# Mutating a minibinder against a cyclic nucleotide-binding protein

The target, a cyclic nucleotide-binding protein from Alphaproteobacteria: MSLEPAVALLQRLDLFAGLDPVRLEVVAFTCERREFAAGAVLFATGEDADSAYLLLEGEGVMLVHDEVEGPKALRLDTGDLVGETALFEPGLRRTTVRAVTPLYTLRIGRDMFQRLLGEFPEMAASVAGRLSDRLEAMGAELEALKARLAGTRRERHGKEQGGDE

The starting design, a 90-residue minibinder: FEEELEAALRRMRGFLEFVAFVLRPDRGFDYYLARMSLELMDAYDSGEATPGTVERLIDEYLDDPAERAYARGFLNALAAVIEGYEEMRR

Co-folded model of the target and the binder:
Amino acid sequence: MSLEPAVALLQRLDLFAGLDPVRLEVVAFTCERREFAAGAVLFATGEDADSAYLLLEGEGVMLVHDEVEGPKALRLDTGDLVGETALFEPGLRRTTVRAVTPLYTLRIGRDMFQRLLGEFPEMAASVAGRLSDRLEAMGAELEALKARLAGTRRERHGKEQGGDE
Amino acid sequence: FEEELEAALRRMRGFLEFVAFVLRPDRGFDYYLARMSLELMDAYDSGEATPGTVERLIDEYLDDPAERAYARGFLNALAAVIEGYEEMRR
């Protein structure tokens, strides 16, 4: 069983850019191979997220629900990594991913990814940009929550002052 | 909404701990932002947070004006969310 196709695809991901081919072979060997029949669901919105999937062969679709624009479908091809948010933090899937053709994948678990970052400090540089992006997203989420909290307080204060008549 | 805030804060703490762990060797801005955020959350947990806590953390860790301005916005938003959550629990 050749690891070479999986290593080549892993090598193209920014997440693994700091690893030499020998280390990439270890990653490819230790990650779980997962196969999906055409039409099968890799994961669905609302499920616990604990892994990402690298598409080794075949096609898939990601179903995204945008609150403003509604449902969208994004095509997925060989070399695409889906569900990568799960590698950085626990949480629920925000999208549904489905196989369009028979789909062959490499499943990268969060626990394994975190162990790799501890074992191979050189990978930290490879993920730094994604961590920065996630921090910016967190900042935006905090501002949105803050705004919702301020709206709640104004409603309570308005209600209390209305009683002065 | 209270449950949503609790889940969000728990998730954010886990992520900030991950950032601090991964970036510890490089100790750039993102590392310090995560460190200050965690210290702020700890200060609220212990009852030691004050109106001056955010500025004290920034003074301790950051010199660059652009970084300080960004961190101030981030940490003040975090503080506001934590305080709002605590008020809702009362």

The site lay mainly along the target's long helical stretch from L131 to R156, extending to a patch around L117 and to F88 with its adjoining loop. Binder helix 1 ran across these surfaces, helix 2 reached the target's S132, and helix 4 lay against L142 and its neighbours.

None of these binders was made or tested, and every structure and binding effect was computed. Each round mutated the parent sequence, meaning the best design up to that point.

## Helix 1 near the target's F88

Round 1 placed R11V and F18T on the binder, and predicted binding rose over the starting design. R11 had formed a salt bridge with the target's E141, but also sat near the like charge of R94. Valine gave up both while still touching E89. F18 had rested against the target's F88, Q114, L117 and L131; the smaller threonine stayed against F88 and hydrogen-bonded to its backbone and to Q114. Relieved repulsion or the new hydrogen bonds could explain the gain. Both mutations were carried forward.

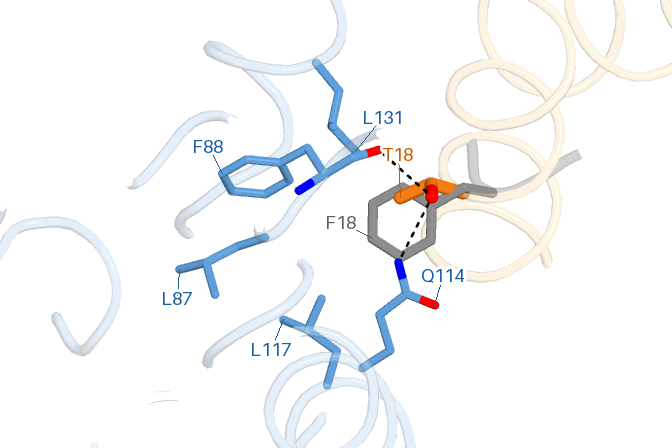
Binder F18T near target F88, Q114, L117 and L131, with the old side chain gray, the new one orange and target residues blue. Each close-up shows one of several predicted models, with close polar atoms joined by dashes; the discussion ignores those that don't recur across predictions.

In round 2, the binder bearing R10G and V11L was predicted to underperform the parent sequence. R10 had only grazed the target's P90, and glycine made no lasting contact. Leucine at 11 traded E89 for P90 and G91. That shift may have been unfavorable, or the flexible glycine may have destabilized helix 1.

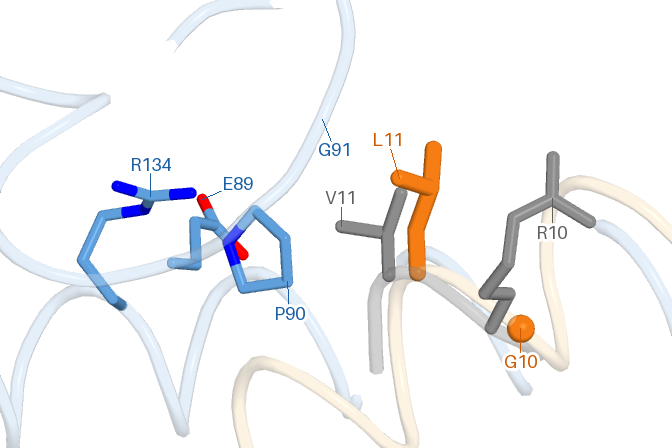
Binder V11L and R10G near target E89, P90, G91 and R134.

With F15L and A77E in round 3, the modelled association seemed to deteriorate. F15 had been nestled among the target's F88, E89, L131, R134, L135 and M138, whereas leucine reached only R134 and M138. On helix 4, A77 had touched the target's L142, but glutamate lay beside the similarly charged E143. An underfilled pocket and charge repulsion were both plausible costs.

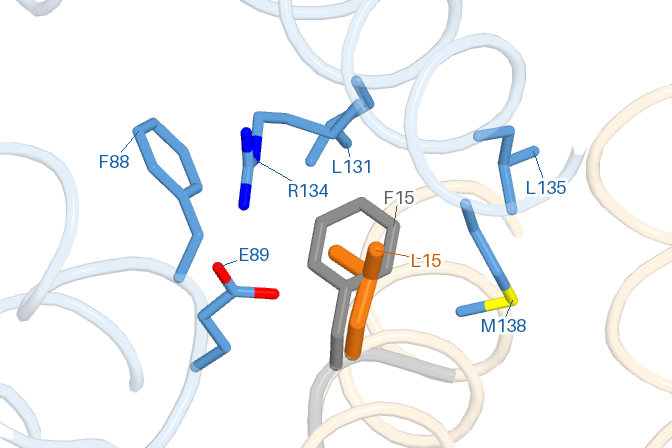
Binder F15L among target F88, E89, L131, R134, L135 and M138.

Round 4 paired F15L with Y70H, which reduced predicted affinity. Leucine again reached only R134 and M138, while histidine lost the tyrosine's faint contact with the target's E136. The binder's V11 also left E89, and T18 lost its hydrogen bond to Q114. Although F15L was not isolated, these losses suggested that the ring helped seat its neighbours.

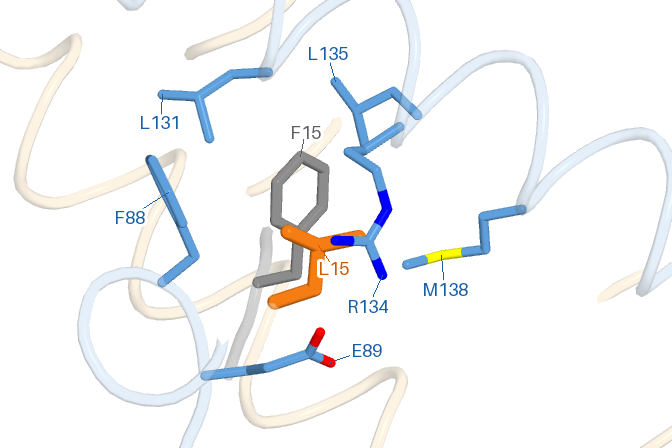
Binder F15L with target F88, L131, L135 and M138 around it.

## Along the length of helix 1

Round 5 put L16I on the binder, and predicted binding stayed about level. Both isomers lay against the target's M138, so this hydrophobic contact apparently tolerated different branching. The parent sequence kept leucine.

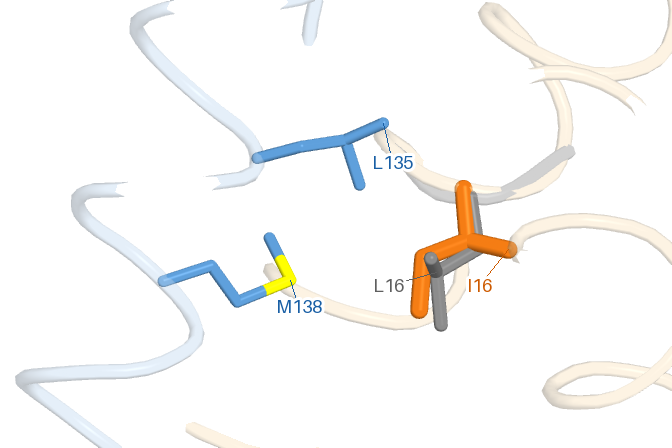
Binder L16I beside target L135 and M138.

The binder bearing V11G and L23M, in round 6, fell short of the parent sequence in computed binding. Glycine merely brushed the target's E89 and P90, where valine had sat against E89, and the binder's T18 lost its packing with F88. Methionine preserved L23's contacts with the target's A128 and L131. Suspicion therefore fell more on the glycine, which removed a side chain and tends to loosen helices.

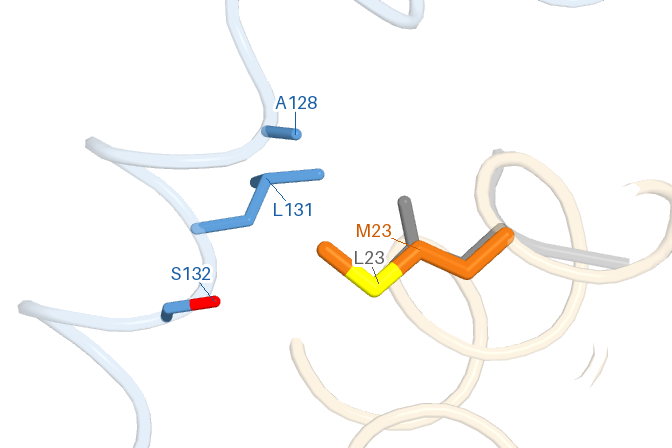
Binder L23M near target A128, L131 and S132.

With A8H in round 7, the predicted association seemed to weaken. Alanine had lightly touched the target's E141 and L145, and histidine made fuller contact with L145. The contacts alone did not explain the loss, though a bulky polar ring may have suited this spot beside a leucine poorly.

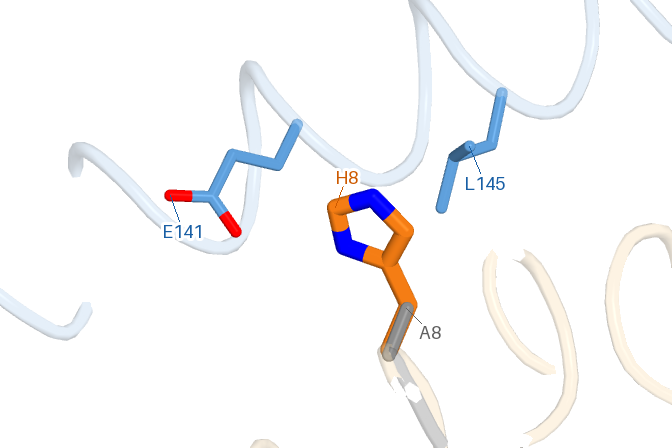
Binder A8H beside target E141 and L145.

In round 8, F15L and F21R together sharply reduced predicted affinity. F15 had filled its pocket, and F21 had covered the target's Q114 and G118. The variant could not be placed reliably on the target, so its contacts were unknown. Removing both aromatic rings, and adding a charge in place of one, may have left helix 1 too little grip.

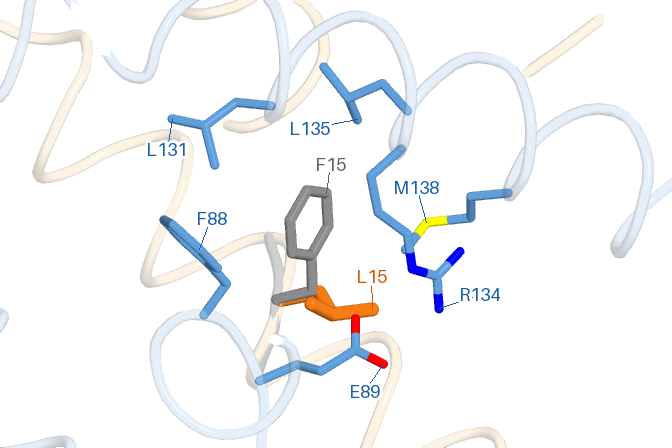
Binder F15L near target F88, L131 and M138, with the variant laid onto the earlier design's pose.

Round 9 introduced E4D on the binder, and computed binding was roughly unchanged. The shorter aspartate lost E4's salt bridge to the target's R148, and the binder's L23 slipped off A128. The bridge apparently added little, as is common where water competes for charged groups. E4 was retained.

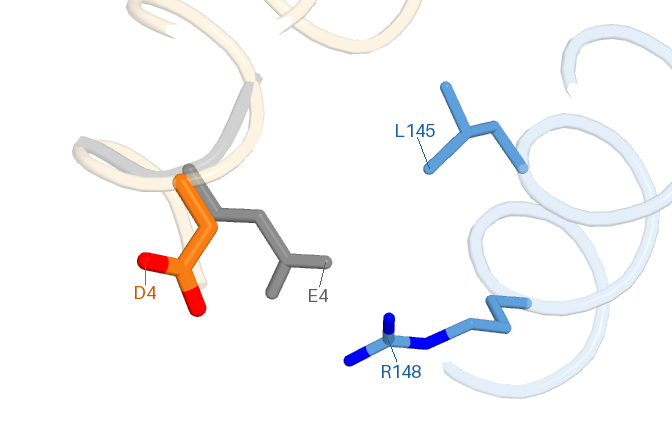
Binder E4D near target L145 and R148.

## Helix 1 and the loop after it

In round 10, the binder bearing R10E and P25D outperformed the parent sequence in predicted binding. Position 10 only skimmed the target's P90 before and after. In the loop, aspartate came faintly into touch with the target's P121, which proline had not steadily reached, while the binder's L23 left A128. These contacts did not account for the gain; the added negative charge or an altered loop might have. Both mutations joined the parent sequence.

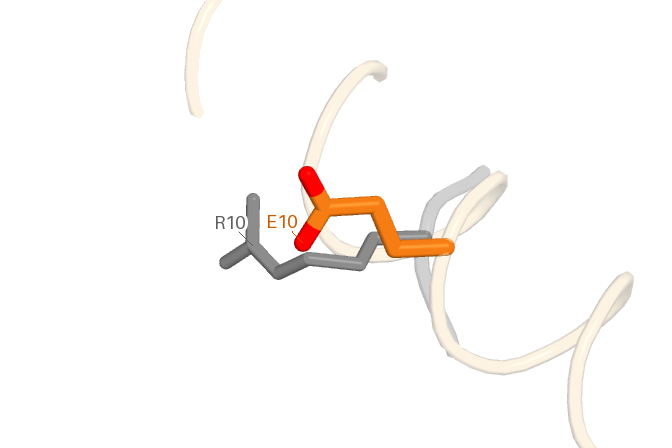
Binder R10E, with no target residue close enough to be drawn.

With V22A in round 11, the modelled association seemed to improve. Valine had pressed against the target's L117, A124 and L131, while alanine only lightly met these and V127. However, the binder's R24 gained a hydrogen bond to the backbone of L117, and V81 gained contact with K146. The smaller, helix-friendly alanine probably let the binder settle more comfortably. V22A was carried forward.

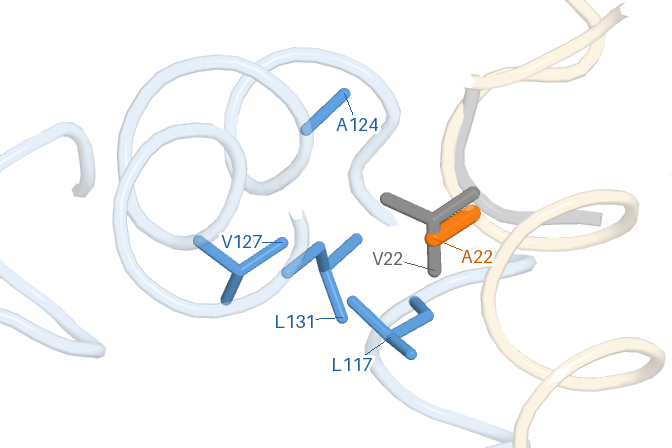
Binder V22A facing target L117, A124, V127 and L131.

## Helix 4 and the faces beside it

Round 12 combined F21Y and F74L, which lowered predicted affinity. Tyrosine kept F21's contacts with the target's L117 and G118. On helix 4, leucine retained M138 and L142 but lost G139, a residue whose lack of a side chain leaves room for a ring. The binder's F15 also lost E89 and M138, and R24 lost its bond to L117. Either mutation could have unsettled the fit.

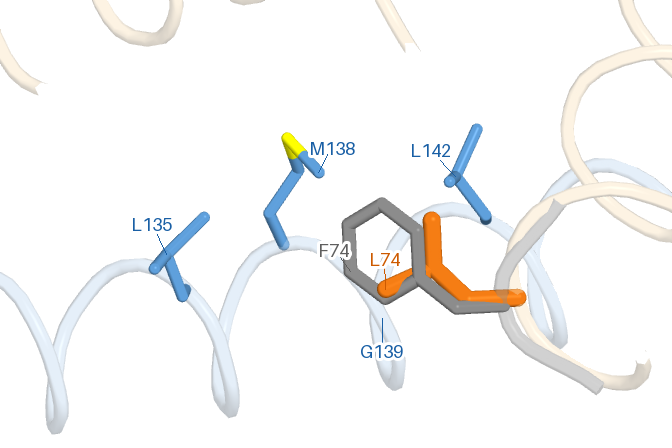
Binder F74L near target L135, M138, G139 and L142.

Round 13 made A22V and L78F on the binder, and predicted binding went down. Valine regained its contacts with the target's L117, A124 and L131, and R24's bond to L117 disappeared, reversing what round 11 had shown. Phenylalanine at 78 touched the target's L142 just as leucine had. The return to valine could explain the decline, leaving the effect of L78F uncertain.

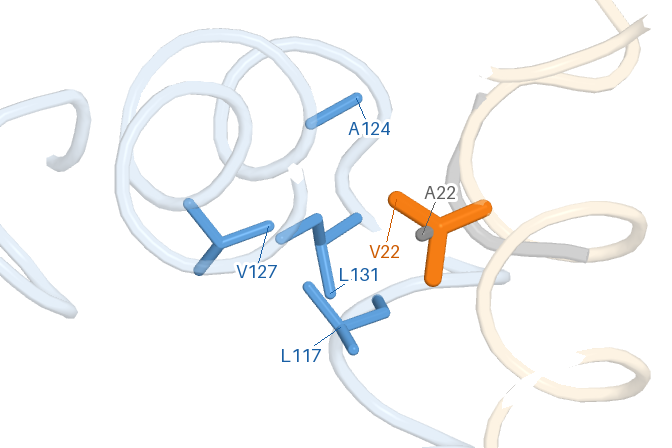
Binder A22V facing target L117, A124, V127 and L131.

The binder bearing A80L, in round 14, was predicted to bind far more weakly than the parent sequence. Alanine had sat against the target's K146, whereas leucine hovered near G139, L142 and E143. Far along the interface, the binder's F15 left E89, and R24 lost its backbone bonds to L117 and G118. The extra bulk probably pushed the whole binder out of position.

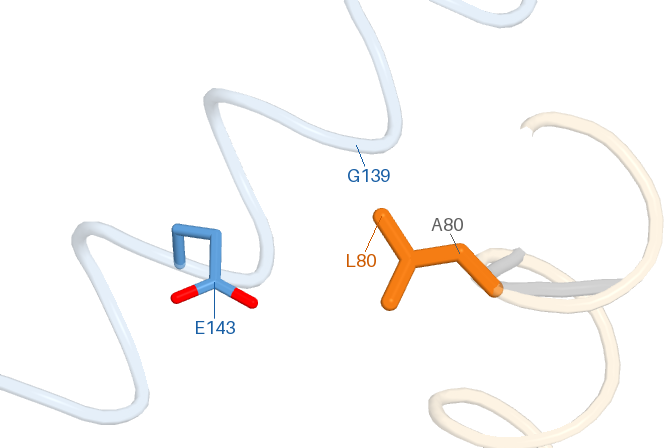
Binder A80L near target G139 and E143, with the old binder laid onto the new pose.

With F15S and D25E in round 15, the computed association seemed to deteriorate greatly. Serine hydrogen-bonded to the target's R134 but abandoned the rest of the pocket, and the binder's T18 lost its bond to the F88 backbone. Glutamate at 25 made fuller contact with the target's P121 than aspartate had. The vacated hydrophobic pocket was the likelier cause, consistent with the leucine variants.

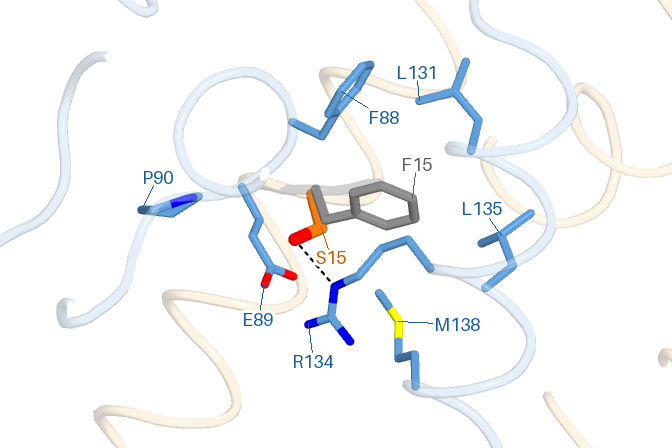
Binder F15S among target F88, E89, L131, R134, L135 and M138.

In round 16, the D30F substitution on helix 2 greatly reduced predicted affinity. Aspartate had touched the target's S132 and L135 and hydrogen-bonded to S132. Phenylalanine touched both but could not accept that bond, and the binder's R24 lost its bond to L117. The position appeared to need a compact polar partner for the serine.

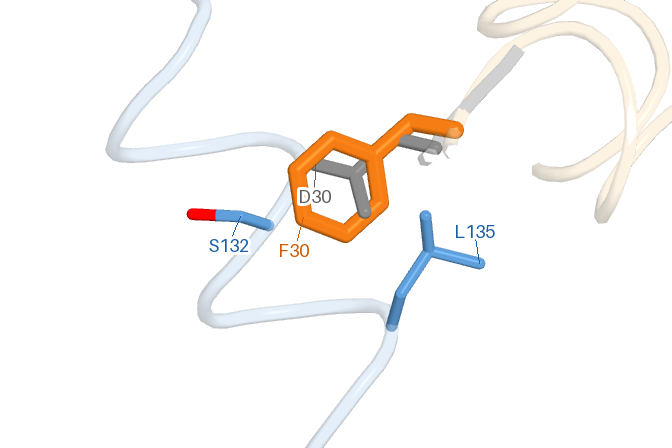
Binder D30F beside target S132 and L135.

Round 17 placed F1M and M88L on the binder, and predicted binding held about steady. Methionine at 1 lay against the target's R148 and L149 as phenylalanine had, and position 88 remained on the fringe of L149 and R156. This edge seemed tolerant of hydrophobic swaps, and neither mutation was kept.

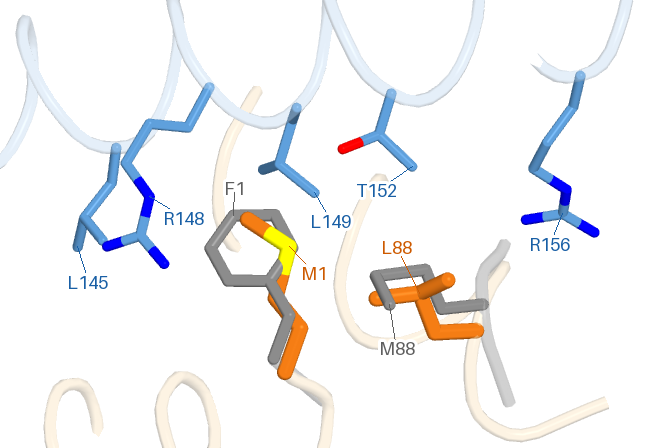
Binder F1M and M88L near target L145, R148, L149, T152 and R156.

## The whole interface

The best design came from round 11 and carried R10E, R11V, F18T, V22A and P25D. It was predicted to bind far better than the starting design, with a confidently modelled interface.

Its sequence: FEEELEAALEVMRGFLETVAFALRDDRGFDYYLARMSLELMDAYDSGEATPGTVERLIDEYLDDPAERAYARGFLNALAAVIEGYEEMRR

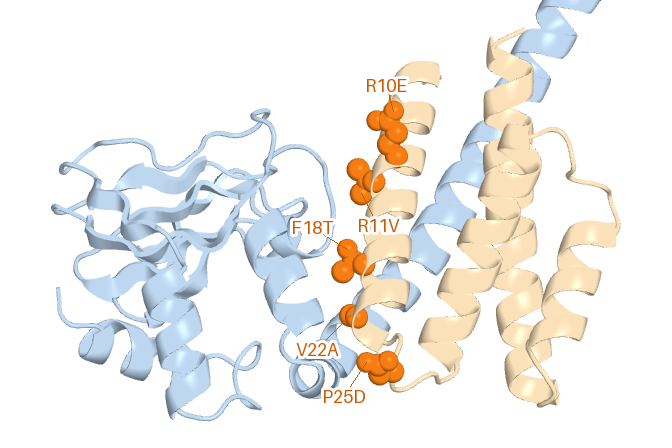
The final complex, with the target pale blue, the binder pale orange and side chains that differ from the start as orange spheres.

The predictions favored a hydrophobic core on the target's L131, L135, M138 and L142. Binder F15 was central: every variant that replaced it fared worse, although each carried a second mutation. F21 and F74 were also best left in place on similarly paired evidence, while position 16 accepted leucine or isoleucine.

Around that core, the predictions favored alanine at binder positions 8, 22 and 80, and a hydrogen-bonding aspartate at 30 facing the target's S132. V11 with T18, which bonded to the target's F88 backbone and Q114, was favored as a pair, as was E10 with D25. The bond from binder R24 to the target's L117 backbone repeatedly accompanied better predicted binding, whereas the salt bridge from E4 seemed dispensable.

The changes to avoid, by these predictions, were added bulk at the tight alanine positions and a ring at 30. More tentatively, they included a smaller side chain at 15, glycine in helix 1, and an acidic residue at 77 beside the target's E143.